# Designing an antibody Fv against a clostridial HIT domain-containing protein

Target, a HIT domain-containing protein from Clostridia: MDCIFCKIANGEIPSSKVYEDDKILAFNDLNPVAPYHILVIPKKHYASILDVPAEEMGIIADIHNAINTIAKEKGFDKTGFRIINNCGEDGGQEVKHIHYHVLAGKKLPNYEAEEK

Starting Fv, numbered sequentially along each chain: VH: DVQLQESGPSLVKPSQTLSLTCSVTGDSVSDGVWSWIRKFPGNRLEYMGFVLFNGVTNYNPSLKSRISITRDTSKNQYYLDLNSVTTEDTATYYCANYALSYWGQGTLVTVSA VL: DIVLTQSPATLSVTPGNSVSLSCRASQSIGKFLHWYQQKSHESPRLLIKYASQRLSGIPSRFSGSGSGTDFTLSINSVETEDFGMYFCQQNYEISITFGGGTKLEIK

Co-folded model of the target and the binder:
Amino acid sequence: MDCIFCKIANGEIPSSKVYEDDKILAFNDLNPVAPYHILVIPKKHYASILDVPAEEMGIIADIHNAINTIAKEKGFDKTGFRIINNCGEDGGQEVKHIHYHVLAGKKLPNYEAEEK
Amino acid sequence: DVQLQESGPSLVKPSQTLSLTCSVTGDSVSDGVWSWIRKFPGNRLEYMGFVLFNGVTNYNPSLKSRISITRDTSKNQYYLDLNSVTTEDTATYYCANYALSYWGQGTLVTVSA
Amino acid sequence: DIVLTQSPATLSVTPGNSVSLSCRASQSIGKFLHWYQQKSHESPRLLIKYASQRLSGIPSRFSGSGSGTDFTLSINSVETEDFGMYFCQQNYEISITFGGGTKLEIK
Repeated sequence: MDCIFCKIANGEIPSSKVYEDDKILAFNDLNPVAPYHILVIPKKHYASILDVPAEEMGIIADIHNAINTIAKEKGFDKTGFRIINNCGEDGGQEVKHIHYHVLAGKKLPNYEAEEK
Repeated sequence: DVQLQESGPSLVKPSQTLSLTCSVTGDSVSDGVWSWIRKFPGNRLEYMGFVLFNGVTNYNPSLKSRISITRDTSKNQYYLDLNSVTTEDTATYYCANYALSYWGQGTLVTVSA
Repeated sequence: DIVLTQSPATLSVTPGNSVSLSCRASQSIGKFLHWYQQKSHESPRLLIKYASQRLSGIPSRFSGSGSGTDFTLSINSVETEDFGMYFCQQNYEISITFGGGTKLEIK
């Protein structure tokens, strides 16, 4: 598989790791937009949230459990954080392996529509 | 079945540049992350650095002023240059993938006048 | 840099006995700890990845355990081909480091 996130999960590509268990890997984004910008992925390849079979949706709970653990460990459980999952081109998904952005460590911008 | 093979001189004089080549077969240098490691007399291993598939490098801070890792994707090779060597750079040098699951056979480089 | 401290430096054992080799990290590294064997005149060989995952072809007498800062490689019923150097390695940070090694030798 030529997926860059699969290669990160199996150790073929270096990453600055934050959390790992049997199913989940979390690592720092190379181009952070906040003091904490963490990517959380399943180790198993799913192209997007739409590609997770209904019977495997437990993996999403595993991702959120990992995020809770990370938030407590880093201390932003007390100050707040934002979780973003982008799906498809209009959603801004750049890597076709499901991933969750966790942003924390500052007051995050309000959600606003782009102006022309 | 990925295979790696080191080549280069076995003797280098102090103050010169140590230059080694790693030839890769069974995988493409442009598709992975490729490392240099050395083992000193006394069996201490030191990770020297890597080159990514896009040419970006990361070096051991203790070597960063002296080390260069480059690649030639047309030859499917990557290279180590270590400048200003001293006798303390005498070691067996290995090339390996980043996961350190495939290693070359190693080449002993002696730094001596 | 993350420092990995291996102990003991040398471990003498009679074949058939079991041993445990220790690796301690200077900070928590989760399970990002890997074990290598290096015999004389050979390249290092990956035995165990992610603290406990034995590679295909590695005998079941090798096992790994631990997480965080304290890790153990166990060899049950040591065989004569097992003598050599054992190294731990971390890739929690992008800057890979190795432990100082444990020499396993015949008693």

All structures and binding effects described here are computed predictions, not measurements.

## Variant 1

Q: What does light F32H, in CDR-L1, do to the starting design?

A: Predicted binding is essentially unchanged. Light Phe32 packs against target Lys17, Glu20 and Leu25. Histidine loses Leu25, keeps the others and hydrogen bonds to Glu20, so the polar gain may offset the lost packing. The starting design remains the current lead.

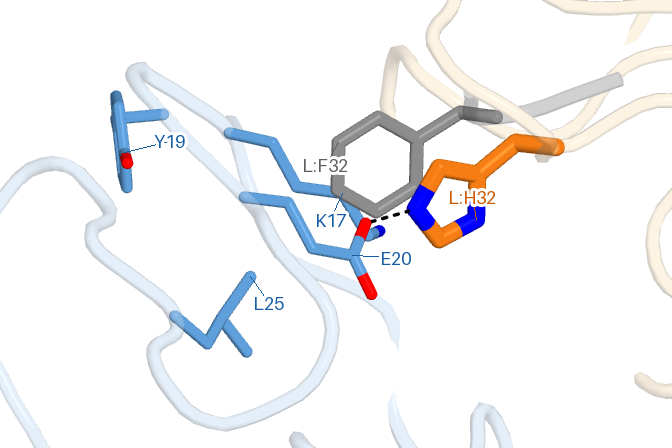
Light F32H with target Lys17, Tyr19, Glu20 and Leu25, showing the old side chain in gray, the new in orange and the target in blue. Each close-up shows one of several predicted models, with close polar atoms joined by dashes; the text follows the consensus of the predictions, so the two can differ.

## Variant 2

Q: How does light N91E, in CDR-L3, fare?

A: Predicted binding is reduced. The backbone of light Asn91 hydrogen bonds to target Lys17. An acid might seem a natural partner for lysine, but the glutamate variant cannot be placed reliably on the target. Its longer side chain may fit poorly. Asn91 stays.

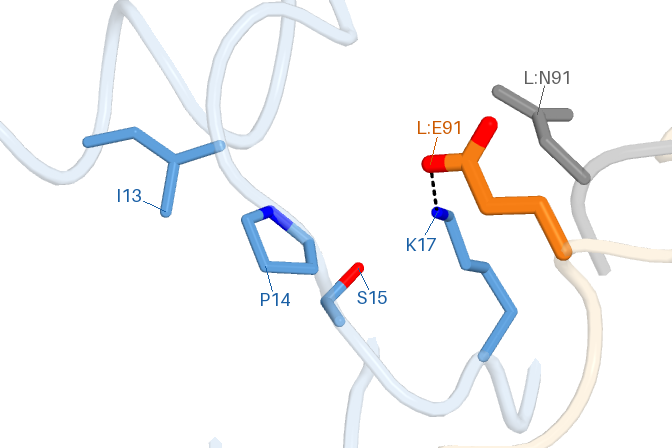
Light N91E with target Ile13, Pro14, Ser15 and Lys17.

## Variant 3

Q: What happens with light N91S?

A: The change greatly reduces predicted binding and is dropped. No dependable pose emerges, although serine has the same backbone atoms that asparagine uses to bond to target Lys17. A side chain of asparagine's size may help hold this loop in shape.

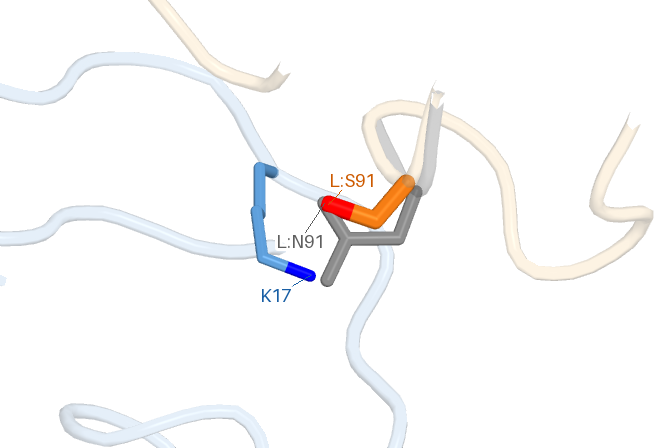
Light N91S, laid onto the earlier design's pose, with target Lys17.

## Variant 4

Q: What is the effect of light K31R, in CDR-L1?

A: Predicted binding is improved. Light Lys31 only grazes target Glu20 and Asp22. Arginine forms salt bridges with both, packs against Glu20 and Asp21, and hydrogen bonds to Glu20 through its backbone. The charge is the same, so arginine's reach and broad guanidinium group probably suit this acidic patch better. This variant becomes the current lead.

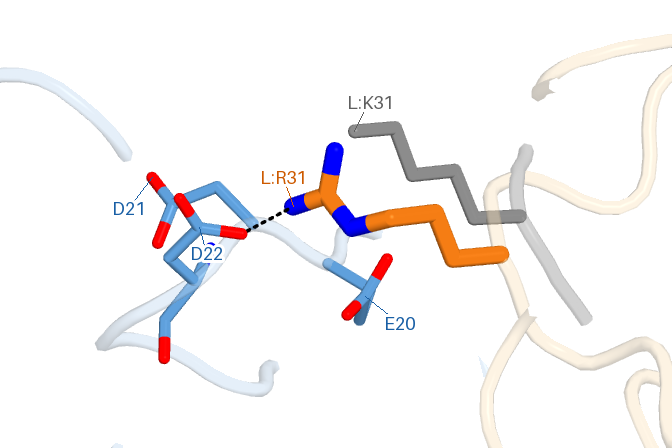
Light K31R with target Glu20, Asp21 and Asp22.

## Variant 5

Q: How does heavy A99Y, in CDR-H3, compare with the current lead?

A: Predicted binding is sharply reduced. Heavy Ala99 lightly brushes target Gly11 and Glu12, while the tyrosine variant has no trustworthy pose. There may be too little room for a ring beside this target loop. Ala99 is kept.

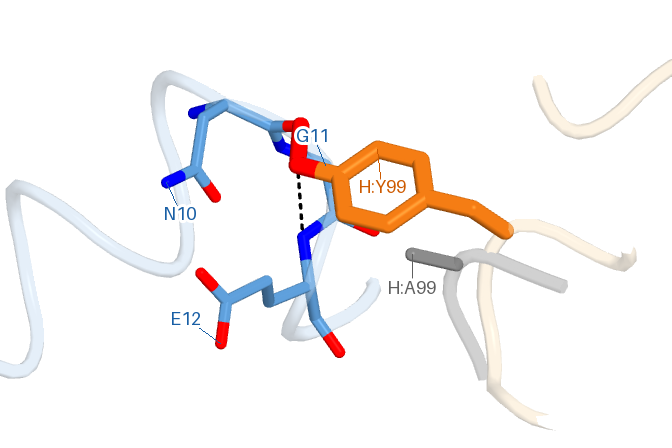
Heavy A99Y with target Asn10, Gly11 and Glu12.

## Variant 6

Q: What follows from light F32L?

A: A large reduction in predicted binding follows, so Phe32 stays. Leucine is hydrophobic too, yet the model cannot settle on a complex. With nothing to set against phenylalanine's packing on target Lys17, Glu20 and Leu25, the contacts leave the cause open.

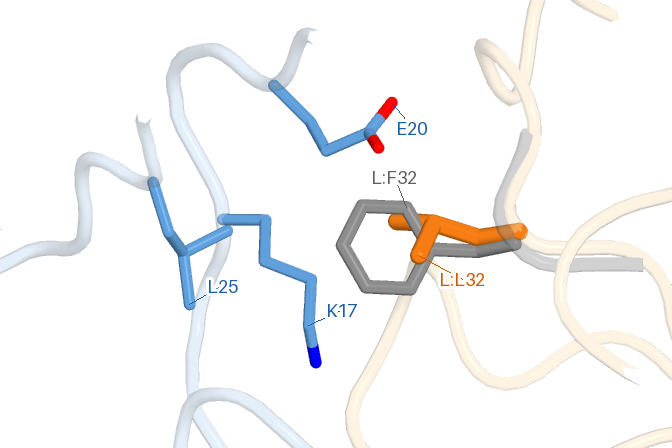
Light F32L, laid onto the earlier design's pose, with target Lys17, Glu20 and Leu25.

## Variant 7

Q: What does light N91D do?

A: It improves predicted binding and joins the current lead. Light Asp91 keeps the backbone hydrogen bond to target Lys17, and light Tyr92 gains a hydrogen bond to that lysine's backbone. Light Arg31 also comes near the like-charged target Lys43. Aspartate plausibly works because it offers a negative charge near Lys17 while preserving asparagine's size, which neither glutamate nor serine does.

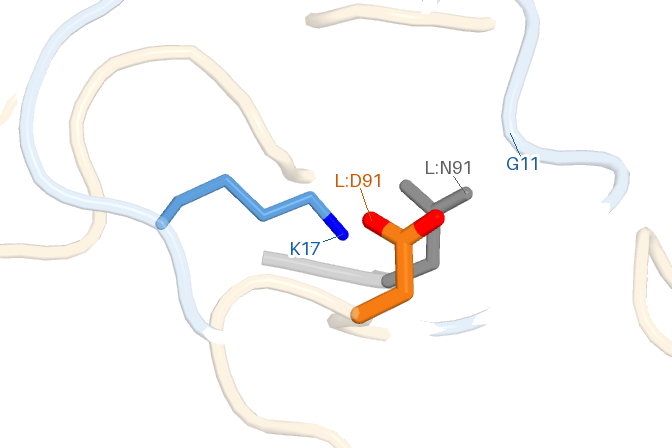
Light N91D with target Gly11 and Lys17.

## Variant 8

Q: How does the pair light F32I/Y92F fare?

A: Predicted binding stays about the same. Light Ile32 packs on target Lys17 and Glu20 but misses Leu25. Light Phe92 keeps the backbone-to-backbone bond and packing with Lys17 and adds target Val18. Lacking a hydroxyl, it loses tyrosine's additional bond to the Lys17 backbone.

Elsewhere, light Arg31 gains a backbone bond to target Glu20 and packing on Asp22. Heavy Asp31 loses its backbone bond to target Lys7, and light Ile94 leaves target Pro14. These gains and losses may cancel, and neither change is kept.

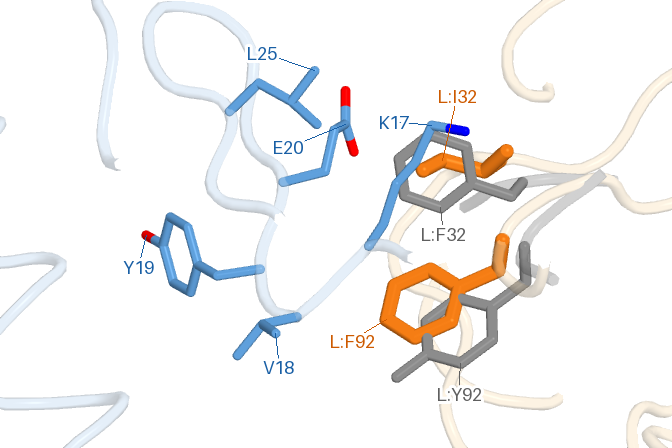
Light F32I/Y92F with target Lys17, Val18, Tyr19, Glu20 and Leu25.

## Variant 9

Q: What comes of light Y92K, in CDR-L3?

A: Predicted binding is improved, making this the current lead. Light Lys92 retains tyrosine's packing on target Lys17 and its hydrogen bonds to that residue's backbone, so a ring appears unnecessary.

The differences lie around it. Light Phe32 gains packing on target Tyr19, light Tyr50 packs on target Glu20, and light Glu93 hydrogen bonds to target Ser16. Light Arg31 moves away from target Lys43 and Asp21. The benefit may come from these small adjustments.

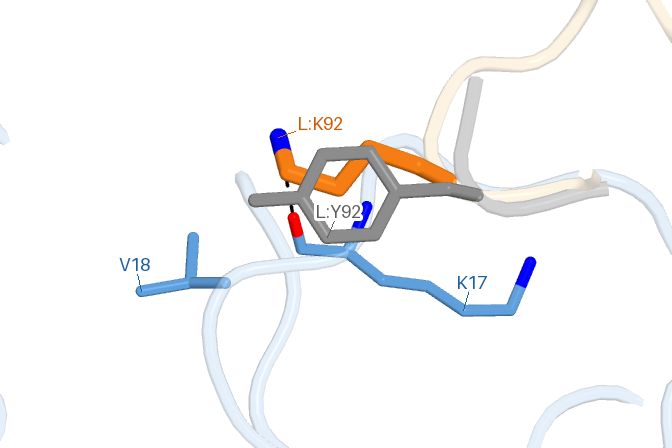
Light Y92K with target Lys17 and Val18.

## Variant 10

Q: What does light F32I do on its own?

A: It leaves predicted binding about level, and Phe32 is retained. Isoleucine holds target Lys17 and Glu20 but gives up Tyr19 and Leu25, while light Arg31 returns toward target Asp21 and Lys43. Neither an aromatic ring nor contact with Leu25 seems essential. The contacts do not explain why isoleucine is tolerated when leucine is not.

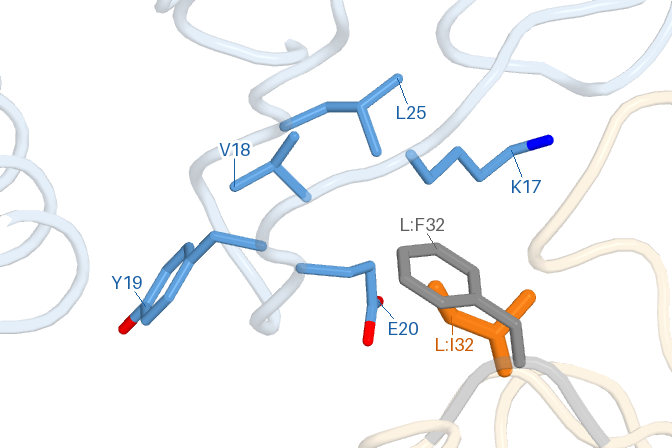
Light F32I with target Lys17, Val18, Tyr19, Glu20 and Leu25.

## Variant 11

Q: How does light F32P compare?

A: Predicted binding is greatly reduced. Of phenylalanine's target partners, proline keeps only Lys17, losing Tyr19, Glu20 and Leu25. Light Arg31 also loses its salt bridge to Glu20, and light Lys92 stops packing on Lys17. Proline's short reach and constrained backbone probably unsettle its neighbors. The change is discarded.

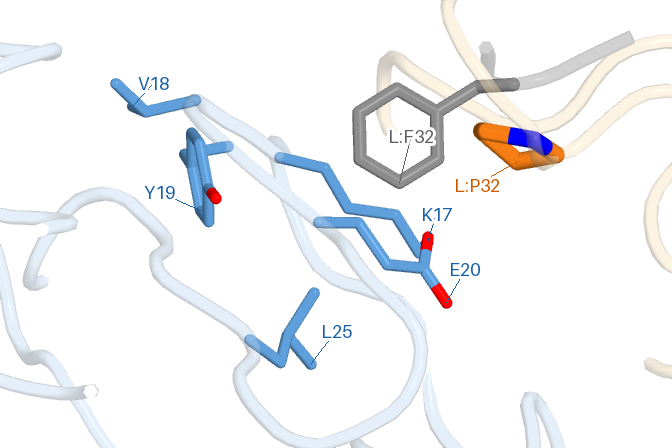
Light F32P with target Lys17, Val18, Tyr19, Glu20 and Leu25.

## Variant 12

Q: What is the result of light G30L/L55V, in CDR-L1 and CDR-L2?

A: Predicted binding is greatly improved, and both changes enter the current lead. Light Gly30 has no lasting target contact, whereas Leu30 packs against target Lys17 and Tyr19. Light position 55 makes no persistent contact before or after. Light Tyr50 trades packing on target Glu20 for a hydrogen bond to the backbone of target Asn10, and light Phe32 leaves Tyr19.

Leucine covering a lysine's hydrocarbon stem and a tyrosine ring is a plausible explanation, but neither change is tested alone.

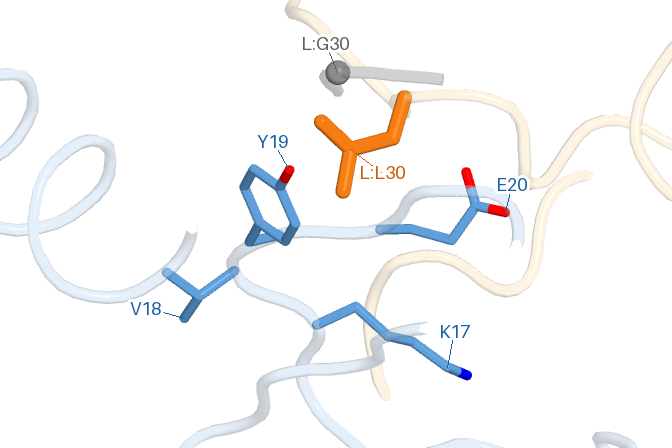
Light G30L with target Lys17, Val18, Tyr19 and Glu20.

## Variant 13

Q: What happens with heavy V33I/Y98R, in CDR-H1 and CDR-H3?

A: The pair strongly reduces predicted binding and is set aside. Heavy Val33 and Tyr98 both pack on target Ile13 and Pro14, but their replacements touch only Pro14. The pose shifts, heavy Phe53 also loses Ile13, and heavy Asp31 loses its backbone bond to target Lys7. Extra bulk or a charge may disrupt this hydrophobic cluster, though the two effects cannot be separated.

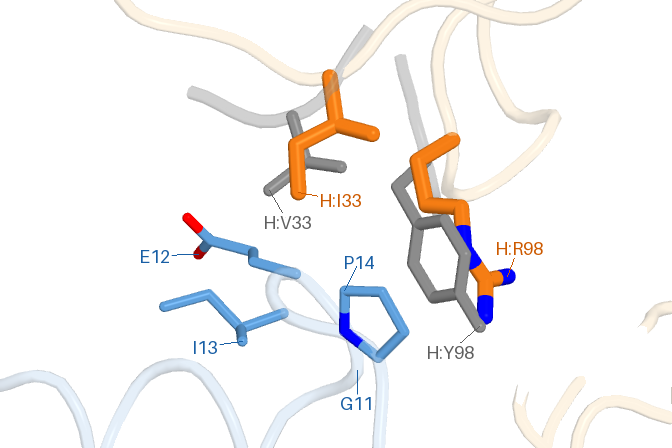
Heavy V33I/Y98R with target Gly11, Glu12, Ile13 and Pro14.

## Variant 14

Q: What does light Q53K, in CDR-L2, do?

A: Predicted binding is effectively unchanged. Light Gln53 has no regular target partner, and lysine merely skims target Asp22. Opposite charges in such loose contact probably contribute little. Gln53 stays.

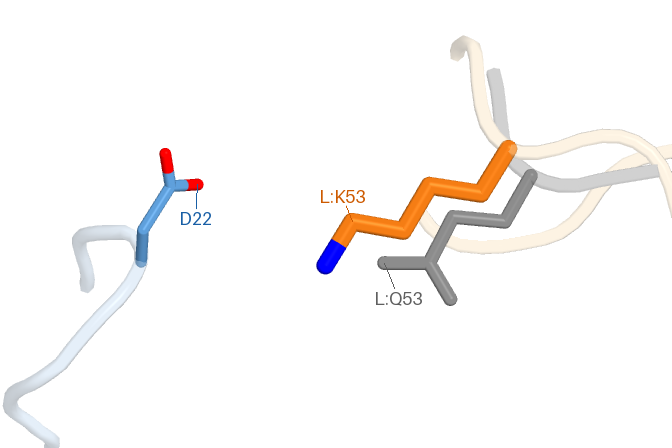
Light Q53K with target Asp22.

## Variant 15

Q: How does light I96L, in CDR-L3, fare?

A: The change makes no appreciable difference to predicted binding. Neither side chain maintains contact with the target, and the two are alike in size and hydrophobicity. The current lead keeps Ile96.

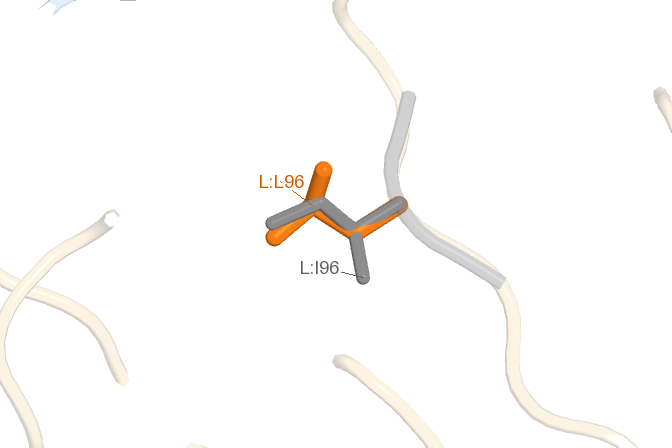
Light I96L, with no target residue close enough to draw.

## Variant 16

Q: What is the effect of light R31Y?

A: Predicted binding is reduced, and Arg31 is kept. Arginine forms salt bridges with target Glu20 and Asp22, despite lying near target Lys43. Tyrosine removes that like-charge pairing, and both packs on and hydrogen bonds to Glu20, while heavy Phe53 gains packing on target Ile4. These gains apparently cannot replace the salt bridges.

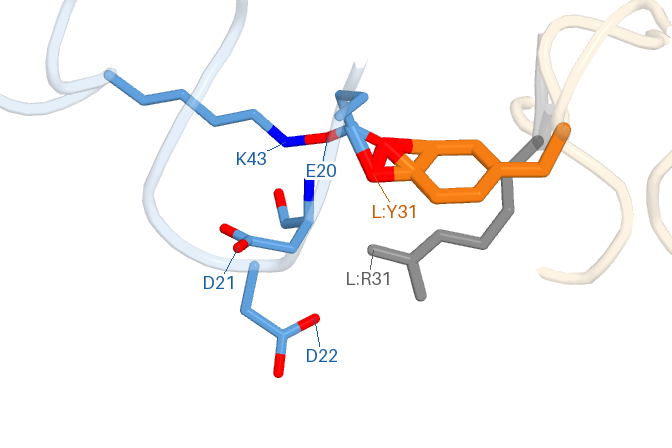
Light R31Y with target Glu20, Asp21, Asp22 and Lys43.

## What this target wants from a binder

The best design is variant 12, carrying light G30L/K31R/L55V/N91D/Y92K. Its predicted binding is greatly improved over the start, and its interface is modelled with confidence.

Final sequence: VH: DVQLQESGPSLVKPSQTLSLTCSVTGDSVSDGVWSWIRKFPGNRLEYMGFVLFNGVTNYNPSLKSRISITRDTSKNQYYLDLNSVTTEDTATYYCANYALSYWGQGTLVTVSA VL: DIVLTQSPATLSVTPGNSVSLSCRASQSILRFLHWYQQKSHESPRLLIKYASQRVSGIPSRFSGSGSGTDFTLSINSVETEDFGMYFCQQDKEISITFGGGTKLEIK

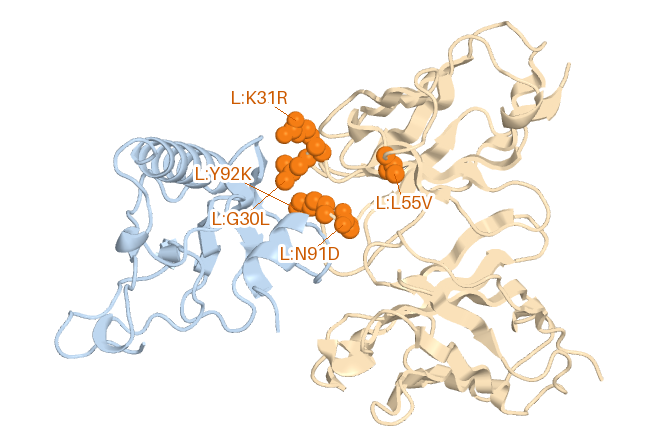
The final complex, with the target in pale blue, the binder in pale orange and side chains that differ from the start as orange spheres.

Around target Ile13 and Pro14, the predictions favor keeping the hydrophobic packing of heavy Val33, Phe50, Phe53 and Tyr98 and light Ile94. Nearby, hydrogen bonds link heavy Asp31 to target Lys7, light Tyr50 to target Asn10 and light Glu93 to target Ser16.

At target Lys17, they favor a short acid at light 91 and a long side chain able to donate a hydrogen bond at light 92, as in Asp91 and Lys92. Light Leu30, evaluated only alongside Val55, adds hydrophobic cover over target Lys17 and Tyr19. Light 32 packs against target Lys17 and Glu20, with phenylalanine, histidine and isoleucine faring similarly. For the acidic target Glu20 and Asp22, arginine at light 31 is preferred to lysine or tyrosine.

The predictions argue against leucine or proline at light 32, glutamate or serine at light 91, tyrosine at heavy 99, and the heavy V33I/Y98R pair.